# Nanobody substitutions against an iron-molybdenum cofactor biosynthesis protein

The target is a dinitrogenase iron-molybdenum cofactor biosynthesis domain-containing protein from Spirochaetota.

Target sequence: MRIAVIAASEKRSERLTRCAQALSRQFSVEGHVSDFFTTTDSRFSTYDYLVVCSEPSGAGSAMGKKLGVQLSQGGNLVGKRSMAILVKSGLLPRKALANMMKILEKEGMVVTMAELVANEAESAAAAREAPLIRG

Starting nanobody, numbered sequentially along the chain: QVQLVESGGGLVQAGGSLRLSCAASGSTISNYYIGWYRQAPGKQRDFLAVIMLSDITHYADSVKGRFTISRDNAKNTAYLQMNSLKVEDTAVYYCAALRLGRPGLDYWGQGTQVTVSS

A model of the two together, with the target as the first chain:
Amino acid sequence: MRIAVIAASEKRSERLTRCAQALSRQFSVEGHVSDFFTTTDSRFSTYDYLVVCSEPSGAGSAMGKKLGVQLSQGGNLVGKRSMAILVKSGLLPRKALANMMKILEKEGMVVTMAELVANEAESAAAAREAPLIRG
Amino acid sequence: QVQLVESGGGLVQAGGSLRLSCAASGSTISNYYIGWYRQAPGKQRDFLAVIMLSDITHYADSVKGRFTISRDNAKNTAYLQMNSLKVEDTAVYYCAALRLGRPGLDYWGQGTQVTVSS
């Protein structure tokens, strides 16, 4: 499959980038074409599957506005199958993940898996469990 | 663990309407994204519509304004109302239930044929 791994957040984060890179590497090890993005790209809609990696904008559960804007500029994502990965930070990581999923849903993305991750190893594990094979 | 059965397909004249049903058993549809897809002979399966857990709906451009997805949780059934049908809407129509989880799972119905005649 062609997979886009997107690290998108209100602020730049080395931890987010490392986790997203670990996902992308794991998909490549499993034989997929995996491209990694840190910024907006008009080509997101051309991929078979999207992996959106983000983090809360602050200590609470808010995600900021940049994630939704960045996705809206990736072409028509309605019906696009996707994974939501939240890098754990702040006090309310489960609520932050729920907020992230609402953002993806507003773009029409079909979230097939949603996970909290703390590090690169958990990120690679999430990639191994991605629902890329139907049934 | 959910089984989906589509019904309501058939032959209809262009400009006509059909309502497709997707009856679910084994689990409640309120826990799933519900989508409608179609596949014409020799074509890829096309996305048509989705209703999210939040009840937000999205449509493919080709059917926006003509098709309406809905669900009735009490009847454990999702629907696709198709109006102003065109010959190019001829296809096998599928519903799908997409459950969030680890691993994520999707379930598909067997499909129902819709044929639109001129």

However plausible they look, all structures and binding effects here are computed, not measured.

## CDR3 and the edge of CDR2

Problem: In the binder's CDR3, Leu100 rests against target Met101, Val111 and Thr112. What does the larger, aromatic side chain of L100F do?

Solution: The modelled interaction is essentially unchanged. Phe100 still meets Met101 and Val111 but no longer Thr112, so extra bulk seems to add nothing. The starting nanobody remains the parent sequence, on which each candidate is built and against which it is compared.

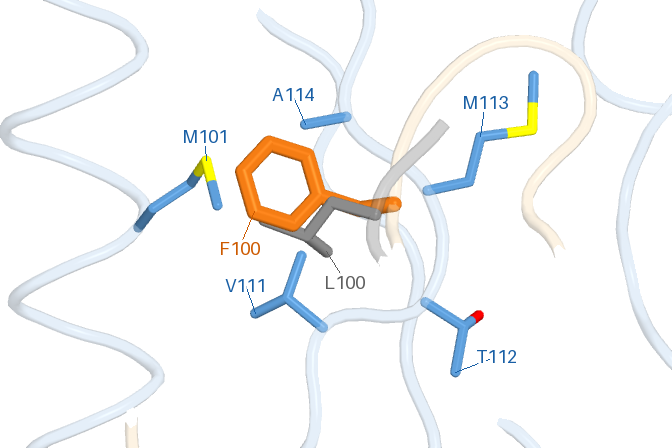
L100F near Met101, Val111 and Thr112, with the old side chain gray, the new one orange and target residues blue. Throughout, dashed lines are the polar contacts of just the one model drawn; the description keeps to bonds found in a majority of the models.

Problem: Binder Tyr59, in CDR2, only grazes target Val78. Does removing its hydroxyl with Y59F matter?

Solution: Predicted binding holds steady, and the parent sequence stays. Phe59 brushes Val78 just as lightly, suggesting that the hydroxyl contributes little.

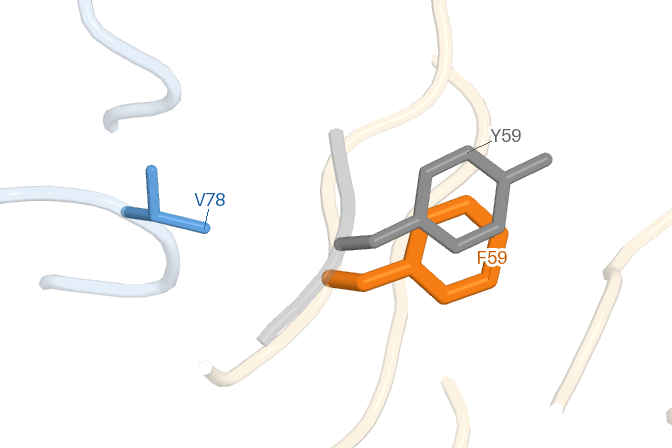
Y59F beside target Val78.

Problem: Asp106 in the binder's CDR3 forms a salt bridge with target Arg81. What happens when D106G removes the side chain?

Solution: The modelled interaction gets weaker, and the candidate has no reliable docked position. Glycine cannot pair with arginine and also loosens the backbone, either of which could explain the loss. Asp106 stays.

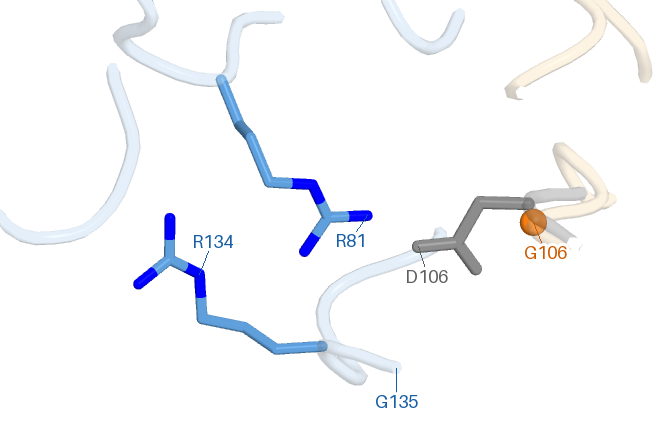
D106G with target Arg81, Arg134 and Gly135.

Problem: Y59D replaces the binder ring that skims target Val78 with a short, acidic side chain. How does the interface respond?

Solution: There is no appreciable change in the modelled interaction, so Tyr59 is retained. Asp59 also makes only glancing contact with Val78. With both phenylalanine and aspartate tolerated, this position looks peripheral.

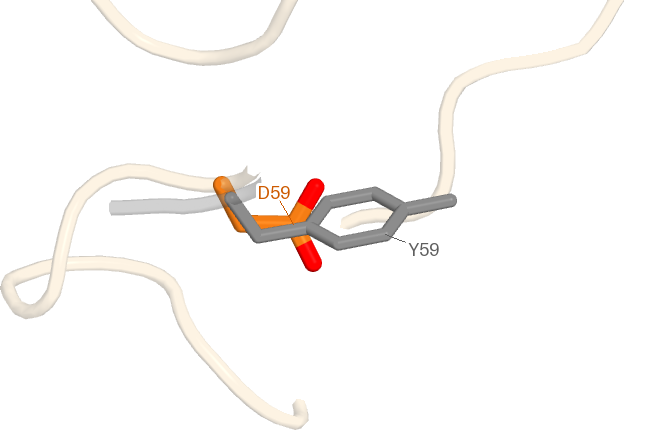
Y59D, with no target residue close enough to be drawn.

## CDR1 and CDR2 around target Glu105

Problem: Binder Met52, in CDR2, lies against target Glu105 and Gly108, where a helix gives way to a loop. How does M52R fare, placing a positive charge near that glutamate?

Solution: The modelled interaction becomes much weaker, and no convincing binding arrangement emerges. A nearby acid does not guarantee a salt bridge. Methionine probably fits a snug space where arginine's bulky, water-loving tip is hard to accommodate, and it stays in the parent sequence.

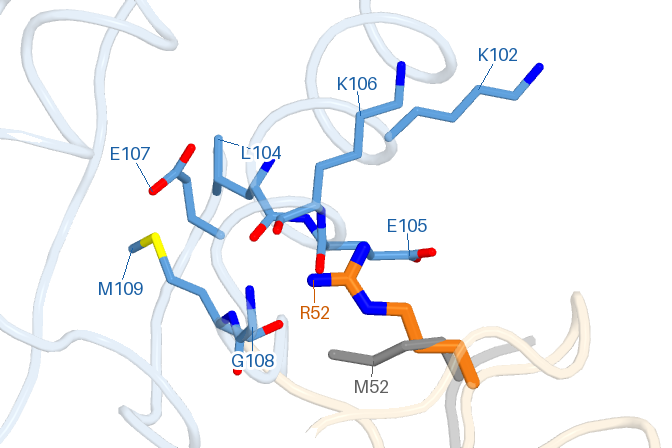
M52R laid onto the parent's pose, near target Glu105, Lys106 and Gly108.

Problem: Tyr33 in the binder's CDR1 hydrogen-bonds to target Glu105 and packs against Glu105, Val110 and Val111. What follows when Y33F keeps the ring but removes the hydroxyl?

Solution: A large weakening of the modelled interaction follows, and the complex's geometry becomes uncertain. Since only the hydroxyl differs, its bond to Glu105 is probably central to holding the nanobody in place.

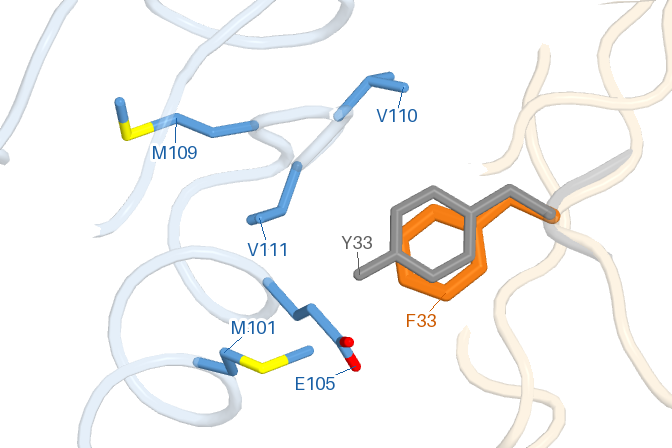
Y33F laid onto the parent's pose, near target Glu105, Val110 and Val111.

Problem: Y33K offers target Glu105 a positive partner in place of the binder tyrosine's hydrogen bond and ring packing. What is the effect?

Solution: The modelled interaction is weaker, though the drop is smaller than with phenylalanine. No dependable pose is found. Lysine's charge may partly compensate near Glu105, but a flexible chain is probably a poor substitute for a ring against the valines.

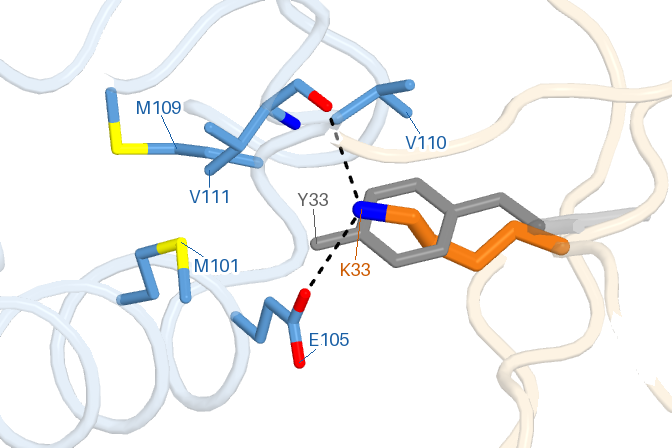
Y33K with target Glu105, Val110 and Val111.

Problem: With Y33D, an acid takes the place of the binder ring that sits against target Glu105, Val110 and Val111. How does this candidate compare?

Solution: Its modelled interaction is far weaker, with no clear docking mode. Aspartate gives up the ring's packing and would bring negative charge toward Glu105, likely compounding the damage. Tyr33 stays.

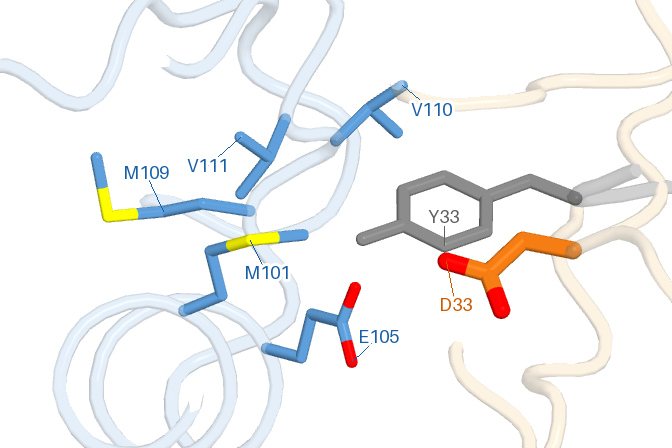
Y33D near target Met101, Glu105 and Val111.

Problem: Binder His58, in CDR2, hydrogen-bonds to the backbone of target Glu105 and Gly108 and leans on Gly108. What does H58D do here?

Solution: It weakens the modelled interaction and leaves the binder's placement in doubt. The end of a helix typically exposes carbonyl oxygens, which need hydrogen-bond donors. Histidine can donate, whereas a charged aspartate cannot.

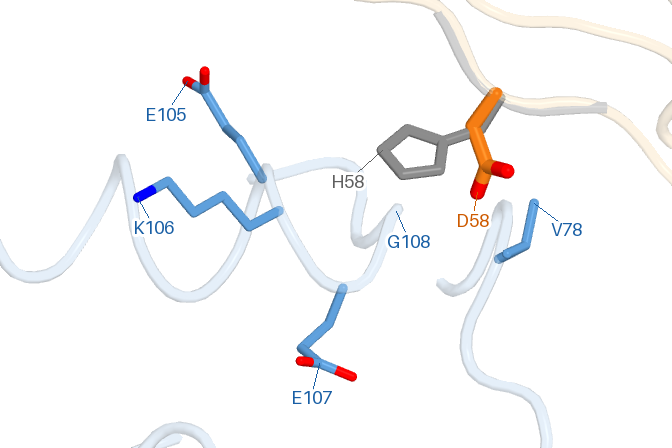
H58D laid onto the parent's pose, near target Glu105, Lys106 and Gly108.

Problem: H58R puts a long, positively charged donor where the binder's histidine meets the backbone of target Glu105 and Gly108. How does it fare?

Solution: Again the modelled interaction gets weaker, without a trustworthy pose. Donating seems insufficient on its own: arginine may be too long, or its charge unwelcome near target Lys106. The parent sequence keeps His58.

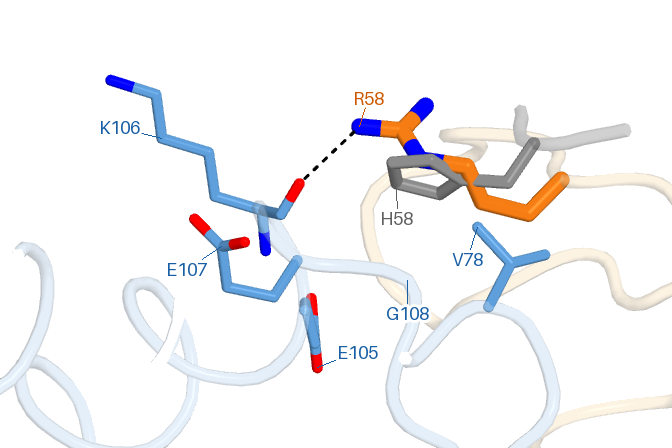
H58R with target Val78, Glu105, Lys106 and Gly108.

Problem: Binder Tyr33 combines a bond to target Glu105 with packing on Val110 and Val111. What happens with the purely hydrophobic replacement Y33L?

Solution: The modelled interaction weakens sharply, and the candidate cannot be placed with confidence. Leucine might suit the valines, but like phenylalanine it has no polar group for Glu105.

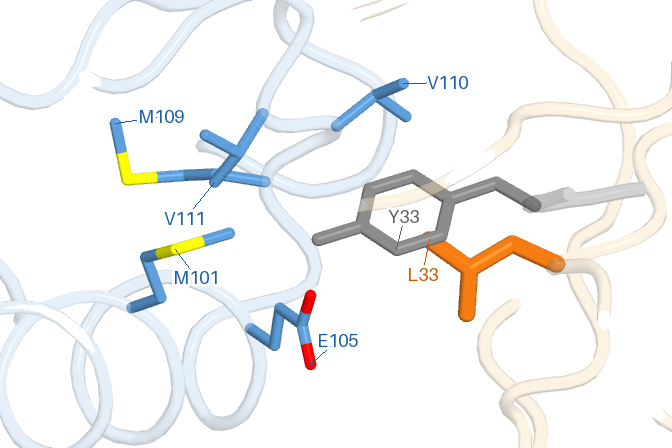
Y33L beside target Glu105, Val110 and Val111.

Problem: Y33N swaps the same binder tyrosine, the partner of target Glu105, for a small, neutral hydrogen-bond donor. What changes?

Solution: The result is a much weaker modelled interaction and no settled pose. Asparagine probably falls short of Glu105 and covers little of the valines. Tyrosine, which stays, appears to supply reach, packing and a donor together.

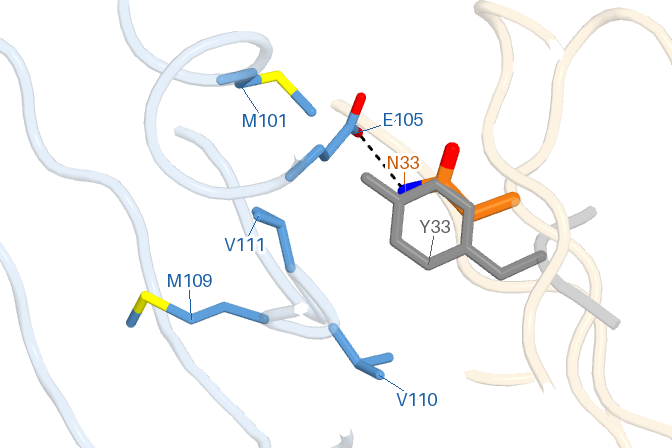
Y33N near target Glu105, Val110 and Val111.

## CDR3 beside target Thr112

Problem: Gly104 in the binder's CDR3 makes only faint contact with target Thr112 and Pro131. What does adding a methyl group through G104A do?

Solution: The modelled interaction gets stronger, and G104A enters the parent sequence. Ala104 packs against both residues, probably filling a small gap while steadying the loop. Elsewhere, binder Met52 gains contact with target Met109, binder Leu98 meets Thr112, and the backbone of binder Ser54 hydrogen-bonds to target Glu105. The whole nanobody may be sitting more closely.

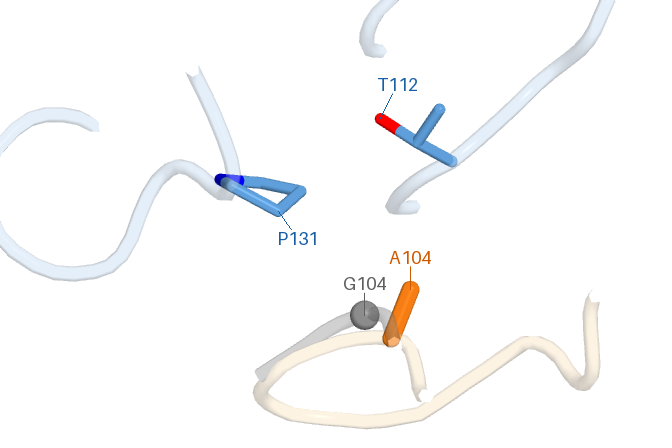
G104A with target Thr112 and Pro131.

Problem: In this parent sequence, binder Leu100 touches target Met101, Val111, Thr112 and Met113. How does L100P, which restricts the backbone, affect the complex?

Solution: The modelled interaction becomes much stronger, so L100P is carried forward alongside G104A. Pro100 itself packs only against Val111. However, binder Gly101 now forms a backbone-to-backbone hydrogen bond with target Thr112, and binder Tyr33 gains a bond to the backbone of Val111. Proline likely shapes CDR3 to lie along the target's strand. Since phenylalanine made no difference earlier, loop shape seems to matter more here than side-chain surface.

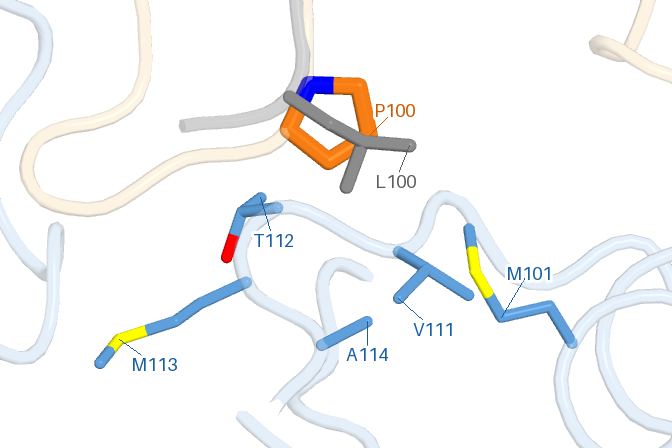
L100P near target Met101, Val111, Thr112 and Met113.

## Across the CDR loops

Problem: Binder His58 now contacts target Val78, Lys106 and Gly108, and bonds to the backbone of Glu105 and Gly108. What does the neutral amide of H58Q do in its place?

Solution: The modelled interaction stays about level, and His58 is retained. Gln58 bonds to the backbone of Lys106 instead and still rests on Gly108, while binder Pro100 picks up target Thr112. Taken with the aspartate and arginine results on the earlier parent, this suggests a preference for a medium-sized, uncharged donor.

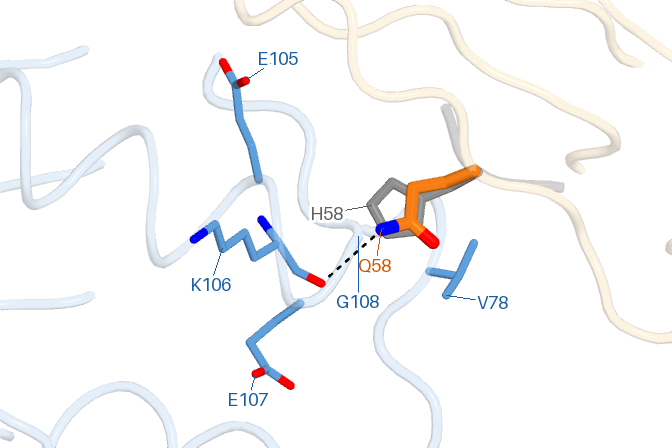
H58Q with target Glu105, Lys106 and Gly108.

Problem: Pro103 in the binder's CDR3 has no lasting contact with the target. What comes of exchanging this rigid residue for a flexible one with P103G?

Solution: The modelled interaction strengthens, and P103G joins the parent sequence. Gly103 makes a backbone hydrogen bond with the backbone of target Glu129. Proline lacks an amide hydrogen, so glycine may help both by supplying one and by letting the loop turn toward the target.

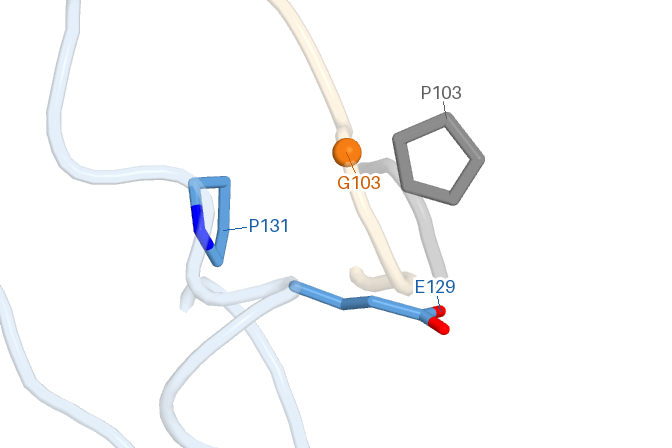
P103G near target Glu129 and Pro131.

Problem: With CDR3 remodelled, binder Tyr33 bonds to target Glu105 and the backbone of Val111, while packing on Glu105, Val110 and Val111. What does Y33F do in this setting?

Solution: Once more the modelled interaction is far weaker. Phe33 has only a slight brush with Val111, and the hydrogen bonds are gone. The hydroxyl seems to hold the ring in its packing position, and the CDR3 substitutions do not make up for its absence. Tyr33 stays.

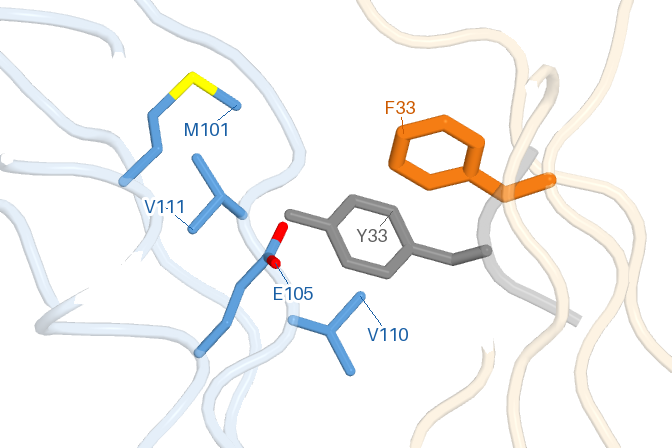
Y33F with target Met101, Glu105, Val110 and Val111.

Problem: Binder Gly101, in CDR3, pairs backbone to backbone with target Thr112. What happens when G101L gives it a hydrophobic side chain?

Solution: The modelled interaction gets weaker, so Gly101 is kept. Leu101 loses that bond and only skims Thr112 and Met113. Binder Pro100 gains packing on target Met101 and Met113 and a backbone bond with Ala114. Meanwhile, binder Tyr33 loses its bond to target Val111, binder Gly103 its bond to Glu129, and binder Ala104 its contact with Pro131. Leucine apparently pushes the loop into a less favorable arrangement.

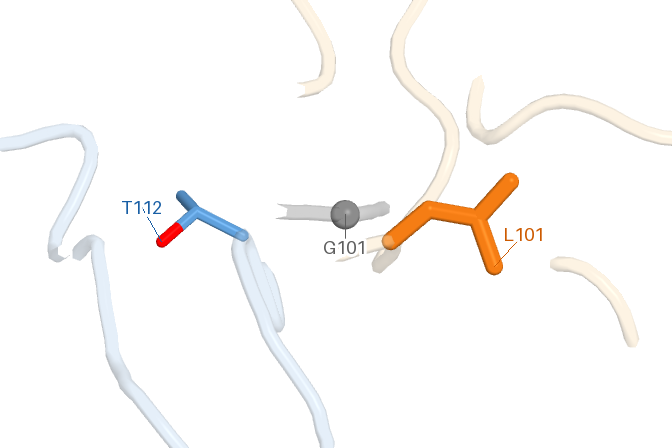
G101L beside target Thr112.

## What this target wants from a binder

The best design overall carries L100P, P103G and G104A. Its modelled interaction is much stronger than the starting nanobody's, and its interface is predicted with confidence.

Final sequence: QVQLVESGGGLVQAGGSLRLSCAASGSTISNYYIGWYRQAPGKQRDFLAVIMLSDITHYADSVKGRFTISRDNAKNTAYLQMNSLKVEDTAVYYCAALRPGRGALDYWGQGTQVTVSS

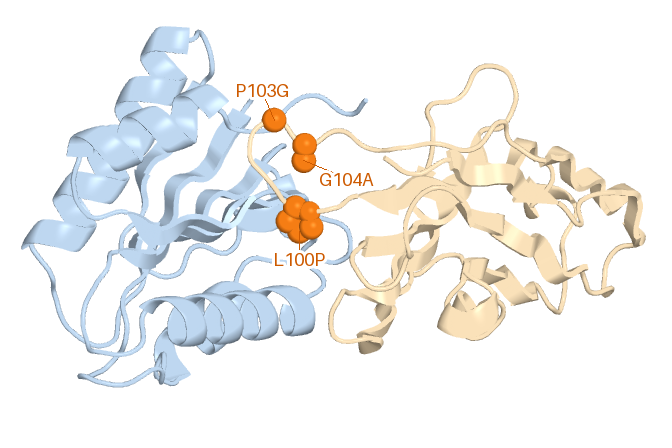
The final complex, with the target pale blue, the binder pale orange and side chains that differ from the start shown as orange spheres.

The predictions favor tyrosine at binder position 33 above all, its ring against target Val110 and Val111 and its hydroxyl bonded to Glu105 and the Val111 backbone. Nearby, they favor methionine over arginine at binder position 52, and histidine or glutamine at 58 to meet the target's exposed backbone. Binder position 59 appears permissive.

In CDR3, they favor a loop that fits closely against the target's backbone. Pro100 seems to set its shape, Gly101 and Gly103 bond to target Thr112 and Glu129, and the small Ala104 packs on target Pro131. Binder Asp106 supplies an acid for target Arg81.

Other modelled contacts go untested by substitution. These include salt bridges from binder Arg102 to target Glu115 and Glu129, framework Phe47 on target Val78 and Gly79, and framework Tyr37 and Trp108 on target Arg134.

On the binder, the predictions argue against replacing Tyr33, putting arginine at 52 or a charge at 58, adding bulk at 101, or stripping the side chain from Asp106.